A tryptophan, the only one in the chain, sits beside an arginine in a site made mostly of β-strands and rich in nonpolar side chains. The target is a nuclear transport factor 2 family protein from Alphaproteobacteria, possibly a single domain of it, and the binder is a helical minibinder of 89 residues.

Target sequence: MMSQKELRDFFFDVLEGRDTSGFEASVHEDFIYIRETEMFTRDEFRDEVLSEFVNGTMVSSDLRVVFENEKVIILDANVTRGEAYVKITLCCMKKDGQLWRQMMTLDEIPRA

Starting binder: NKEYEEKLYLVKIIKQLIMLEIVNEIIEKGEEFNEDVEDDIKEKLKEIQKDFKEVEEKAKTVEEKYEGLKKVGKKYFGDLFDEIMEALK

Structure prediction before any mutation:
């Protein structure tokens, strides 16, 4: 599916490439992002969440697509933010080929 | 132990999908995303987490925990849930 392929590219572009140029095409106008106890609108997601990857506050590695079809995309990655090192899991529902509802959860990574 | 860890990961994914579906139902009921909708979502997430804890506390094994949460996931996502679970095996 072309839209599924574009959406995984958006995640890689942002999280590993620090490039949000695909935001307008990839993120639905009614997008809501859920992070633990916080909920973000589309603009807040861009300005407060994606910006931390762009400016280097959050650094991700080992991003992978766990599952994707026409209705959902699920990814996980390792993220460093200061001294915190966590595994994030992103579950996203799609609408019109775009990211529509996304929930992030995290777990601390056992120290190797 | 690899199979055990994989099932724990699947449990985590199932819980996240259930929470996401329920949150989406609340958002879709509202006309606008506002503070009242946000408060409803926060309260519902607390209820969901309590329900998960009850299922997990009744389960004596990871297998029972996994099976109990699969039934909840199937309830909310139907055939899509089966597709996701098959892909994750």
């Amino acid at each position: 599916m072309m839209s599924q392929k574009e959406l995984r590219d958006f995640f890689f572009d942002v999280l590993e490439g620090r490039d949000t140029s695909g935001f307008e095409a990839s993120v639905h106008e009614d997008f809501i992002y859920i992070r633990e106890t916080e909920m973000f609108t589309r603009d807040e997601f861009r300005d407060e969440v994606l910006s931390e990857f762009v400016n280097g506050t959050m650094v991700s590695s080992d991003l992978r697509v766990v599952f994707e079809n026409e209705k959902v995309i699920i990814l996980d990655a390792n993220v460093t933010r200061g001294e915190a090192y966590v595994k994030i899991t992103l579950c996203c529902m799609k609408k019109d080929g775009q990211l529509w509802r996304q929930m992030m959860t995290l777990d601390e990574i056992p120290r190797a | 132990n690899k199979e055990y860890e994989e099932k724990l990961y699947l449990v985590k994914i199932i819980k996240q999908l259930i929470m996401l579906e329920i949150v989406n139902e609340i958002i879709e009921k509202g006309e606008e995303f506002n503070e009242d909708v946000e408060d409803d979502i926060k309260e519902k997430l607390k209820e969901i987490q309590k329900d998960f804890k009850e299922v997990e506390e009744k389960a004596k094994t990871v297998e029972e925990k996994y099976e109990g949460l699969k039934k909840v996931g199937k309830k909310y996502f139907g055939d899509l849930f089966d597709e996701i679970m098959e892909a994750l095996k």

All structures and outcomes here are computed rather than measured, and real binding may differ.

The binder's first helix lies across the strands, with Q16 and L20 near its middle. A loop and helix 2 meet target M39, while helix 4 reaches target F67. Mutations are always in the binder, and each design is compared with the parent sequence, the best one up to that point.

## L20Y

Following L20Y, the target is predicted to be bound far worse than by the parent sequence. The leucine nestles against target C91, C92, M93 and R101, whereas the tyrosine version has no reliable placement. The ring is probably too large for this space.

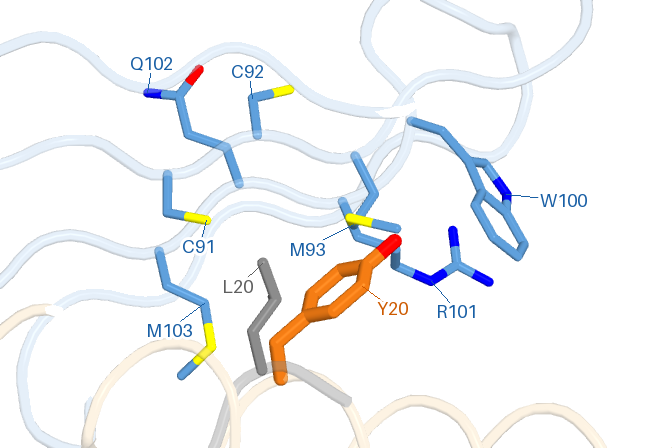
L20Y beside target C91, C92, M93 and R101, with the old side chain gray, the new one orange and the target's residues blue. Here and below, any dashes link polar atoms that lie close in one sampled model; the discussion ignores those that don't recur across predictions.

## Y9N

Predicted binding after Y9N remains comparable. The tyrosine's hydrogen bond to target D76 disappears, and the asparagine only grazes target R64 and V66. Elsewhere, binder I13 gains contact with target V66 and binder Q16 loses hold of target M103. The bond to D76 appears dispensable, though these shifts complicate the comparison.

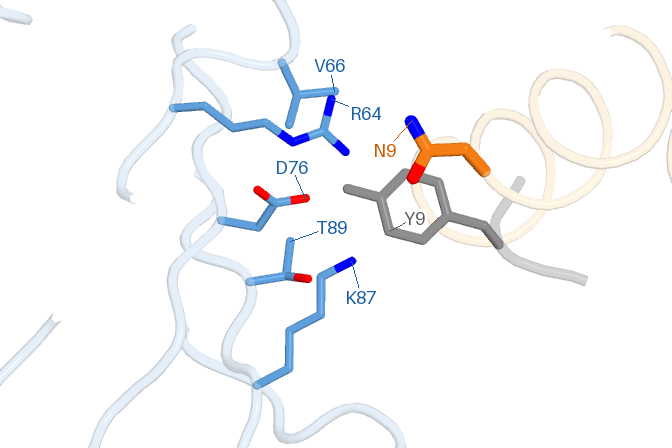
Y9N with target R64, V66 and D76.

## L88V

The computed affinity with L88V roughly equals that of the parent sequence. Valine rests against target V66, which the leucine only brushes, but this closer contact in helix 4 brings no evident benefit.

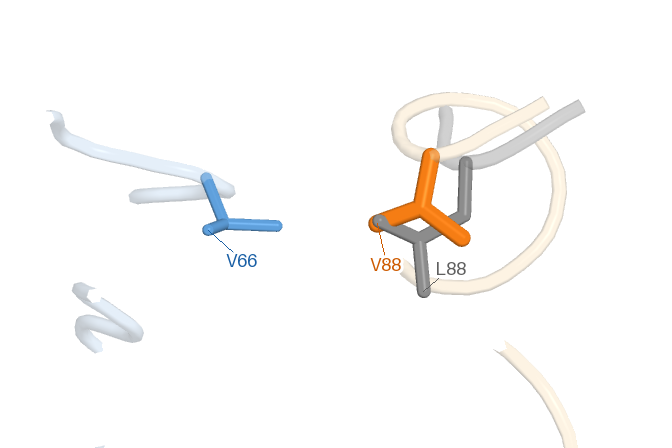
L88V with target V66.

## L17N+V23A+F33Y

According to the prediction, L17N+V23A+F33Y makes the binder worse at holding the target. N17 nearly loses the leucine's contacts with target I74 and C91, and A23 scarcely reaches target I34. In the loop, Y33 keeps target I32 but gives up M39 and T41. Thinner nonpolar packing is a plausible cause, with no single mutation identifiable as responsible.

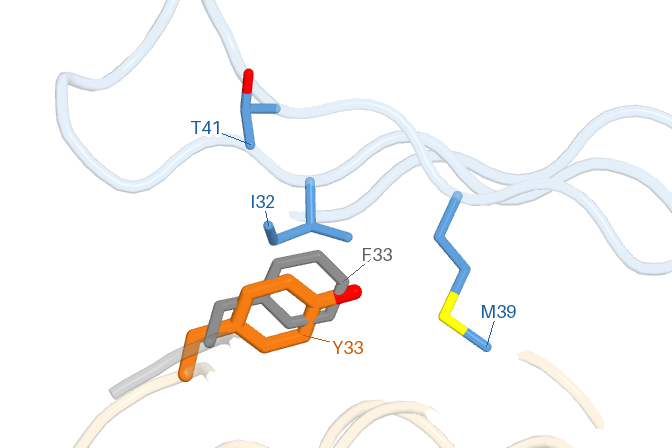
F33Y with target I32, M39 and T41.

## E38V+E83Y+I84M

With E38V+E83Y+I84M, the target is expected to be bound about as well as before. V38 still meets target M39, and M84 still meets target F67. Y83 gives up the glutamate's contact with F67 and its hydrogen bond to target N69, so neither seems essential in this combination.

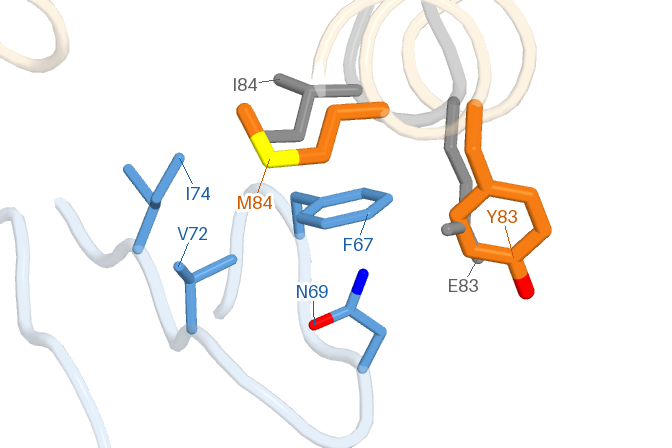
I84M and E83Y with target F67, N69, V72 and I74.

## I13A+E38H+L80F

Modelled binding deteriorates sharply after I13A+E38H+L80F. In the parent sequence these positions touch target I74, M39 and K71 respectively, but the new complex is too uncertain to show contacts. Alanine could leave a gap over I74, or either new ring could fit poorly.

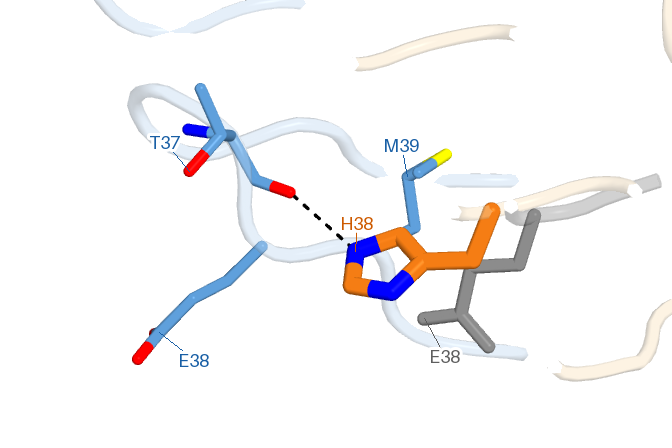
E38H with target T37, E38 and M39.

## I13F+I27F+I84F

The affinity predicted for I13F+I27F+I84F falls far short of the parent's. The isoleucines cover target I74, the I32 and R101 pair, and F67 respectively. With phenylalanines in their place, no dependable binding arrangement emerges. Added bulk at one or more of these spots may keep the helices from seating.

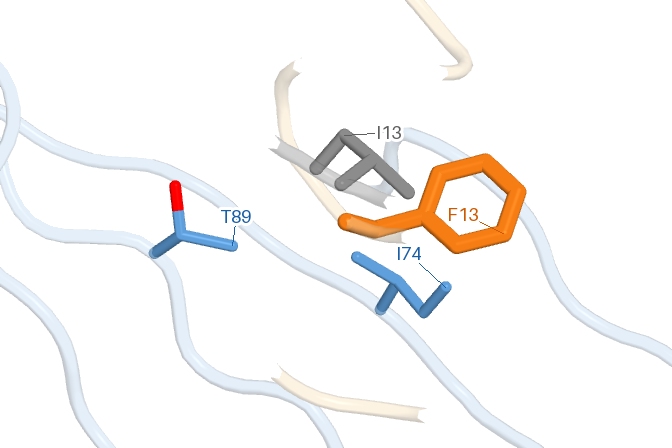
I13F with target I74 and T89.

## K12S+E38A+K42Y

In the prediction, K12S+E38A+K42Y leaves the binder far worse at holding the target. Serine loses the lysine's salt bridge to target D107 and hydrogen bond to target T89. A38 hardly reaches target M39, Y42 moves from M39 to target T37, and binder Q16 loses its bond to the backbone of target M103. The missing charge pair is a reasonable suspect, but is not tested alone.

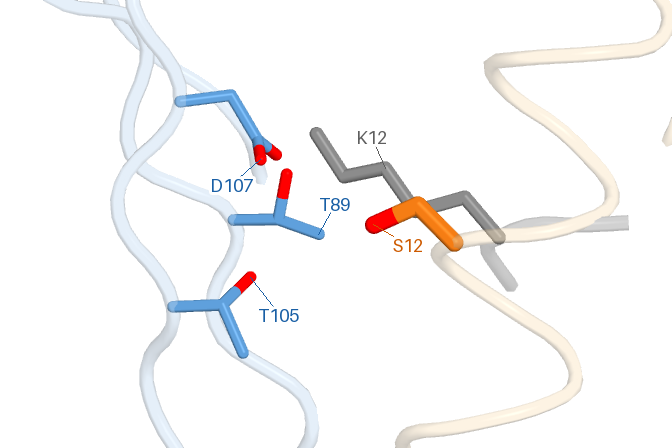
K12S with target T89, T105 and D107.

## E21Y

Following E21Y, the target is predicted to be bound better than by the parent sequence. The glutamate in helix 1 only skims target M93, while tyrosine lies against both M93 and target V72. A ring probably suits this nonpolar patch better than a carboxylate does. E21Y is carried forward.

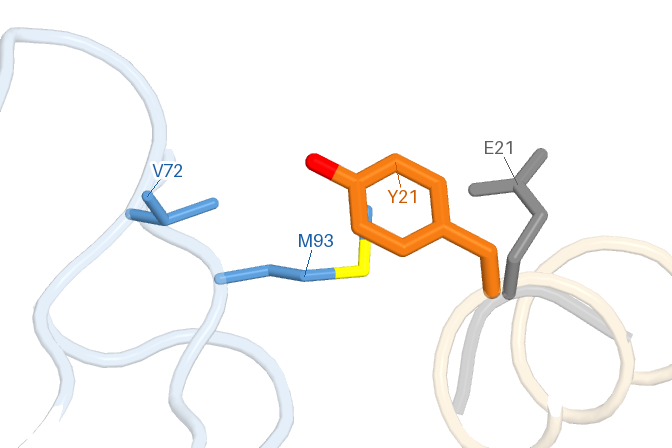
E21Y with target V72 and M93.

## V72I

Computed binding stays comparable after V72I. This is the binder's own position 72, in helix 3, where neither valine nor isoleucine makes lasting contact with the target.

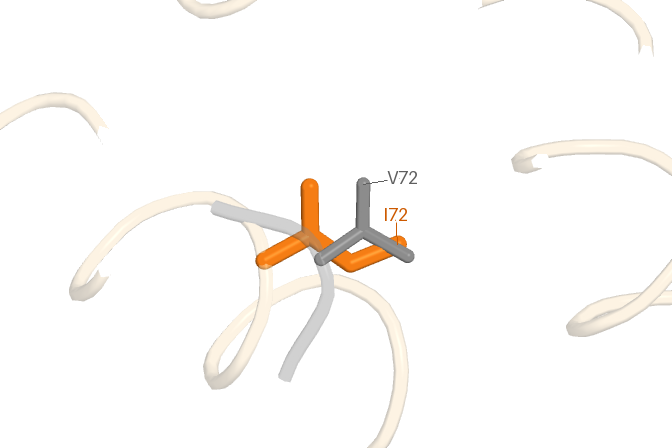
V72I, with no target residue near enough to draw.

## M19I

The expected affinity with M19I trails that of the parent sequence. Both side chains touch target M103, but binder Q16 now loses its contact with M103 and its hydrogen bonds to the backbone of target T89 and M103. A branched, less flexible residue may disturb how this stretch of helix sits.

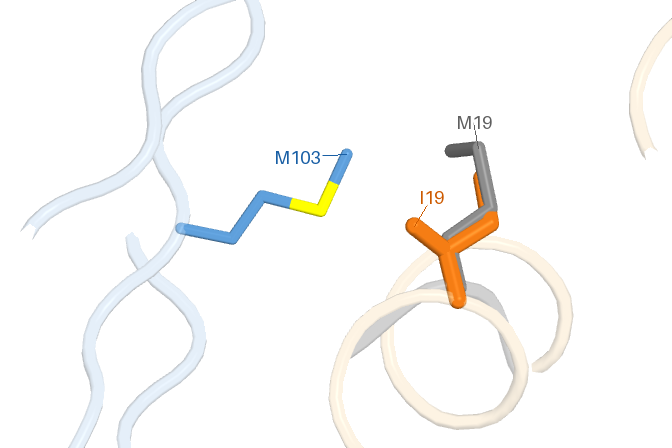
M19I with target M103.

## L20I+I27M+K42R

According to the model, L20I+I27M+K42R weakens the binder's hold. I20 keeps target C91, M93 and M103 but loses C92 and R101. M27 lets go of target I32, R42 lets go of target T37, and the salt bridge from binder E28 to target R101 breaks. These conservative mutations together seem to loosen the fit around that arginine.

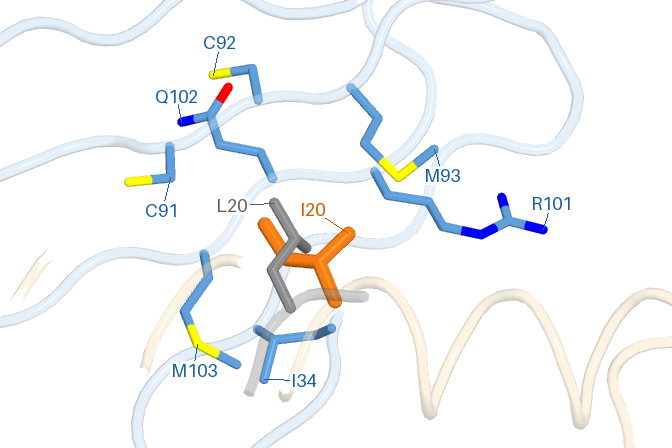
L20I with target C91, C92, M93, R101 and M103.

## M19V

With M19V, the target is expected to be bound worse than by the parent sequence. Valine still touches target M103, and the only loss is between binder K42 and target T37, which explains little. Both β-branched replacements fare worse, suggesting that methionine's reach or flexibility matters here.

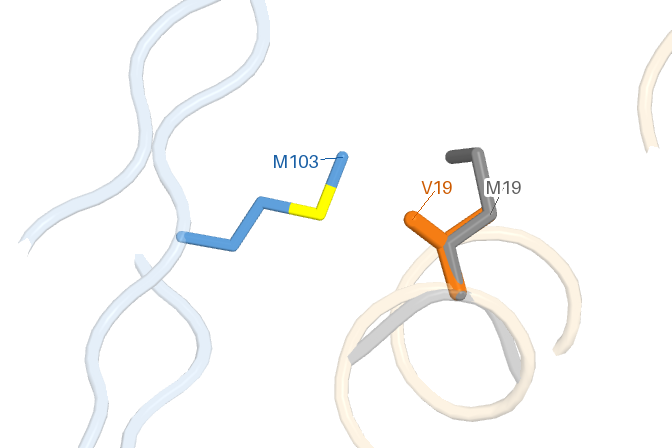
M19V with target M103.

## V11L

Predicted binding improves after V11L. Neither residue has a persistent contact with the target, so the contacts offer no explanation. Leucine favors helices more than valine does and may steady helix 1. V11L joins E21Y in the parent sequence.

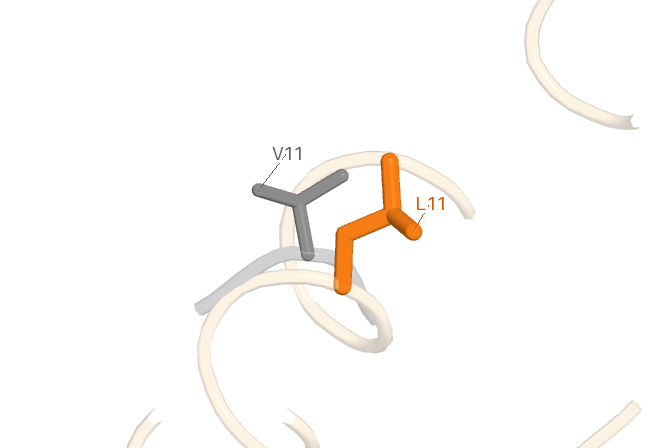
V11L, with no target residue near enough to draw.

## Q16S+V23Y+I27E

The modelled affinity with Q16S+V23Y+I27E is far below the parent's, and the binder finds no convincing position. Q16 ordinarily hydrogen bonds to target T105 and to the backbone of target T89 and M103, a span serine is probably too short for. The design also puts a large ring by target I34 and a charge by target I32, so the cause is unresolved.

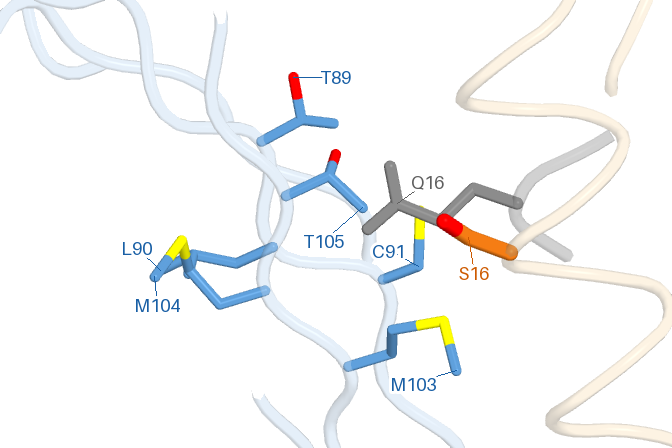
Q16S with target T89, C91, M103 and T105.

## Y21I+I27L+E28F

The prediction makes the binder far worse at holding the target with Y21I+I27L+E28F. The mutations remove the ring over target V72 and M93, reshape the side chain against target I32, and eliminate the charge paired with target R101. Any of these could contribute, and the resulting complex is too uncertain to examine.

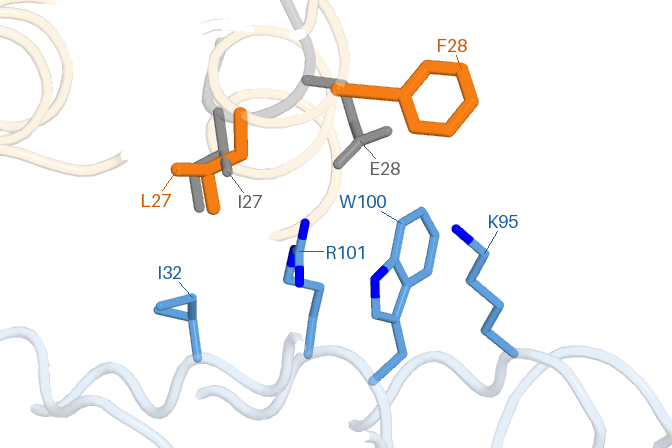
I27L and E28F with target I32, W100 and R101.

## F77R

Following F77R, the target is predicted to be bound about as well as by the parent sequence. Neither side chain at this loop position steadily engages the target. Binder L20 picks up a contact with target Q102, to no clear advantage, and the parent stays unchanged.

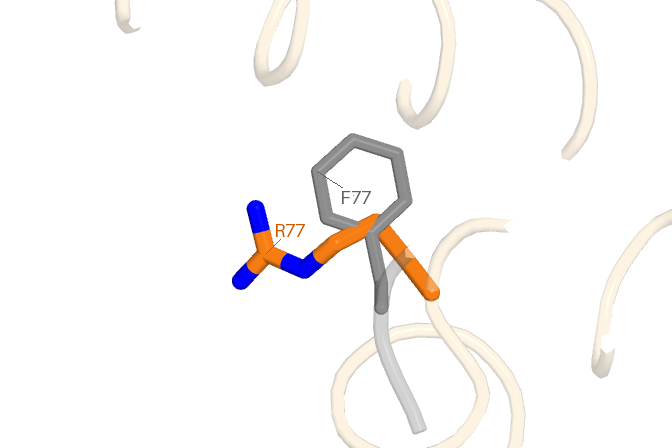
F77R, with the old binder laid onto the new pose and no target residue near enough to draw.

## E28F

Computed binding deteriorates greatly after E28F. Phenylalanine touches target W100 as the glutamate does, but cannot form the salt bridge to target R101. This single mutation points to the charge pair as important, and could by itself account for the result of Y21I+I27L+E28F.

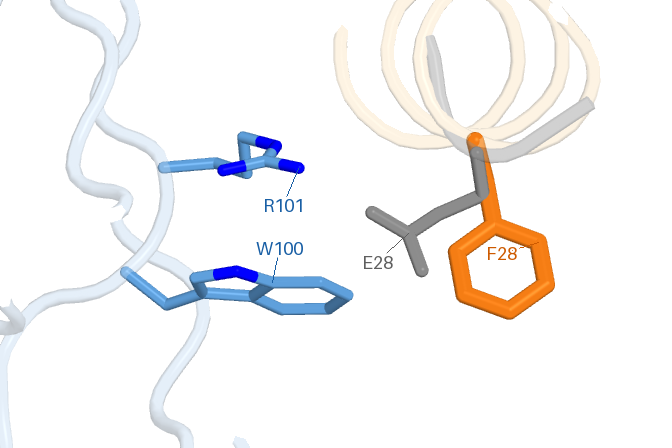
E28F with target W100 and R101.

## Y9F+G30A+F77R

The affinity predicted for Y9F+G30A+F77R far exceeds that of the parent sequence. Position 9 trades its hydrogen bond to target D76 and contact with target K87 for packing against target V66, a natural partner for a nonpolar ring. The backbone of binder K89 gains a hydrogen bond to target N69.

A30 and R77, like the residues they replace, have no sustained target contact, though alanine may stiffen its loop. F77R alone changes little, which hints at Y9F, G30A or a joint effect without singling out either. All three are kept.

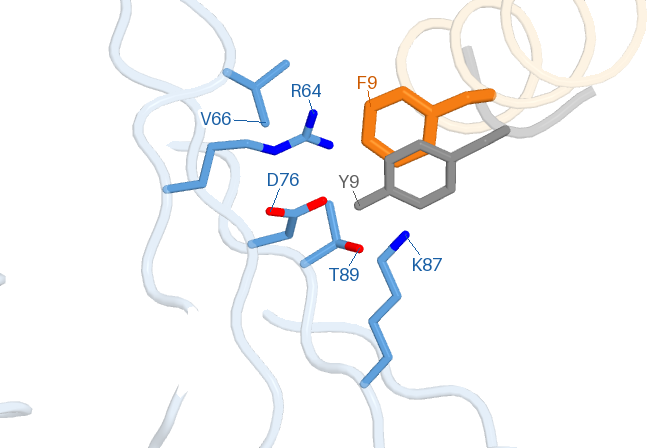
Y9F with target V66, D76 and K87.

## What the predictions favor

The best design overall is Y9F+V11L+E21Y+G30A+F77R, with a confidently modelled interface and predicted binding far better than at the start.

Final binder: NKEYEEKLFLLKIIKQLIMLYIVNEIIEKAEEFNEDVEDDIKEKLKEIQKDFKEVEEKAKTVEEKYEGLKKVGKKYRGDLFDEIMEALK

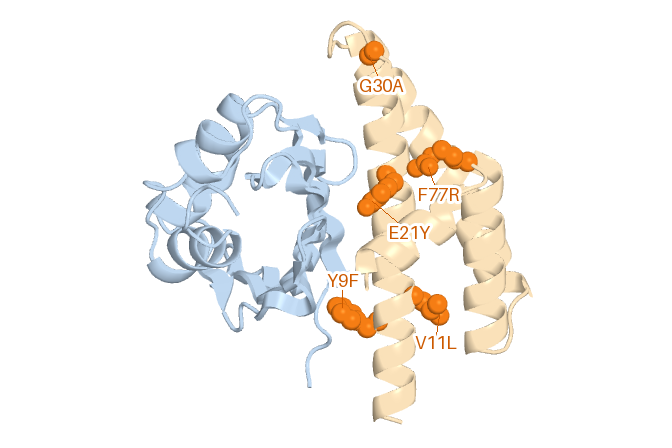
The final complex, with the target pale blue, the binder pale orange and side chains that differ from the start as orange spheres.

The predictions favor a closely fitted first helix. Single mutations support leucine at binder position 20 against target C91 to M93, methionine at 19 against target M103, tyrosine at 21 over target M93, and glutamate at 28 paired with target R101. Leucine at 11 helps without a steady target contact.

Evidence from combined mutations supports keeping binder Q16 for its hydrogen bonds into the strands, K12 opposite target D107, and nonpolar I13, L17, V23, I27 and F33 over target I74, C91, I34 and I32. Binder F9 against target V66 belongs to the best combination. N24 also meets target W100 and R101, but is never varied. Binder positions 83, 84 and 88 appear more forgiving.

The changes to avoid are tyrosine at 20, β-branched residues at 19 and loss of the negative charge at 28, along with shrinking or enlarging several fitted nonpolar side chains at once.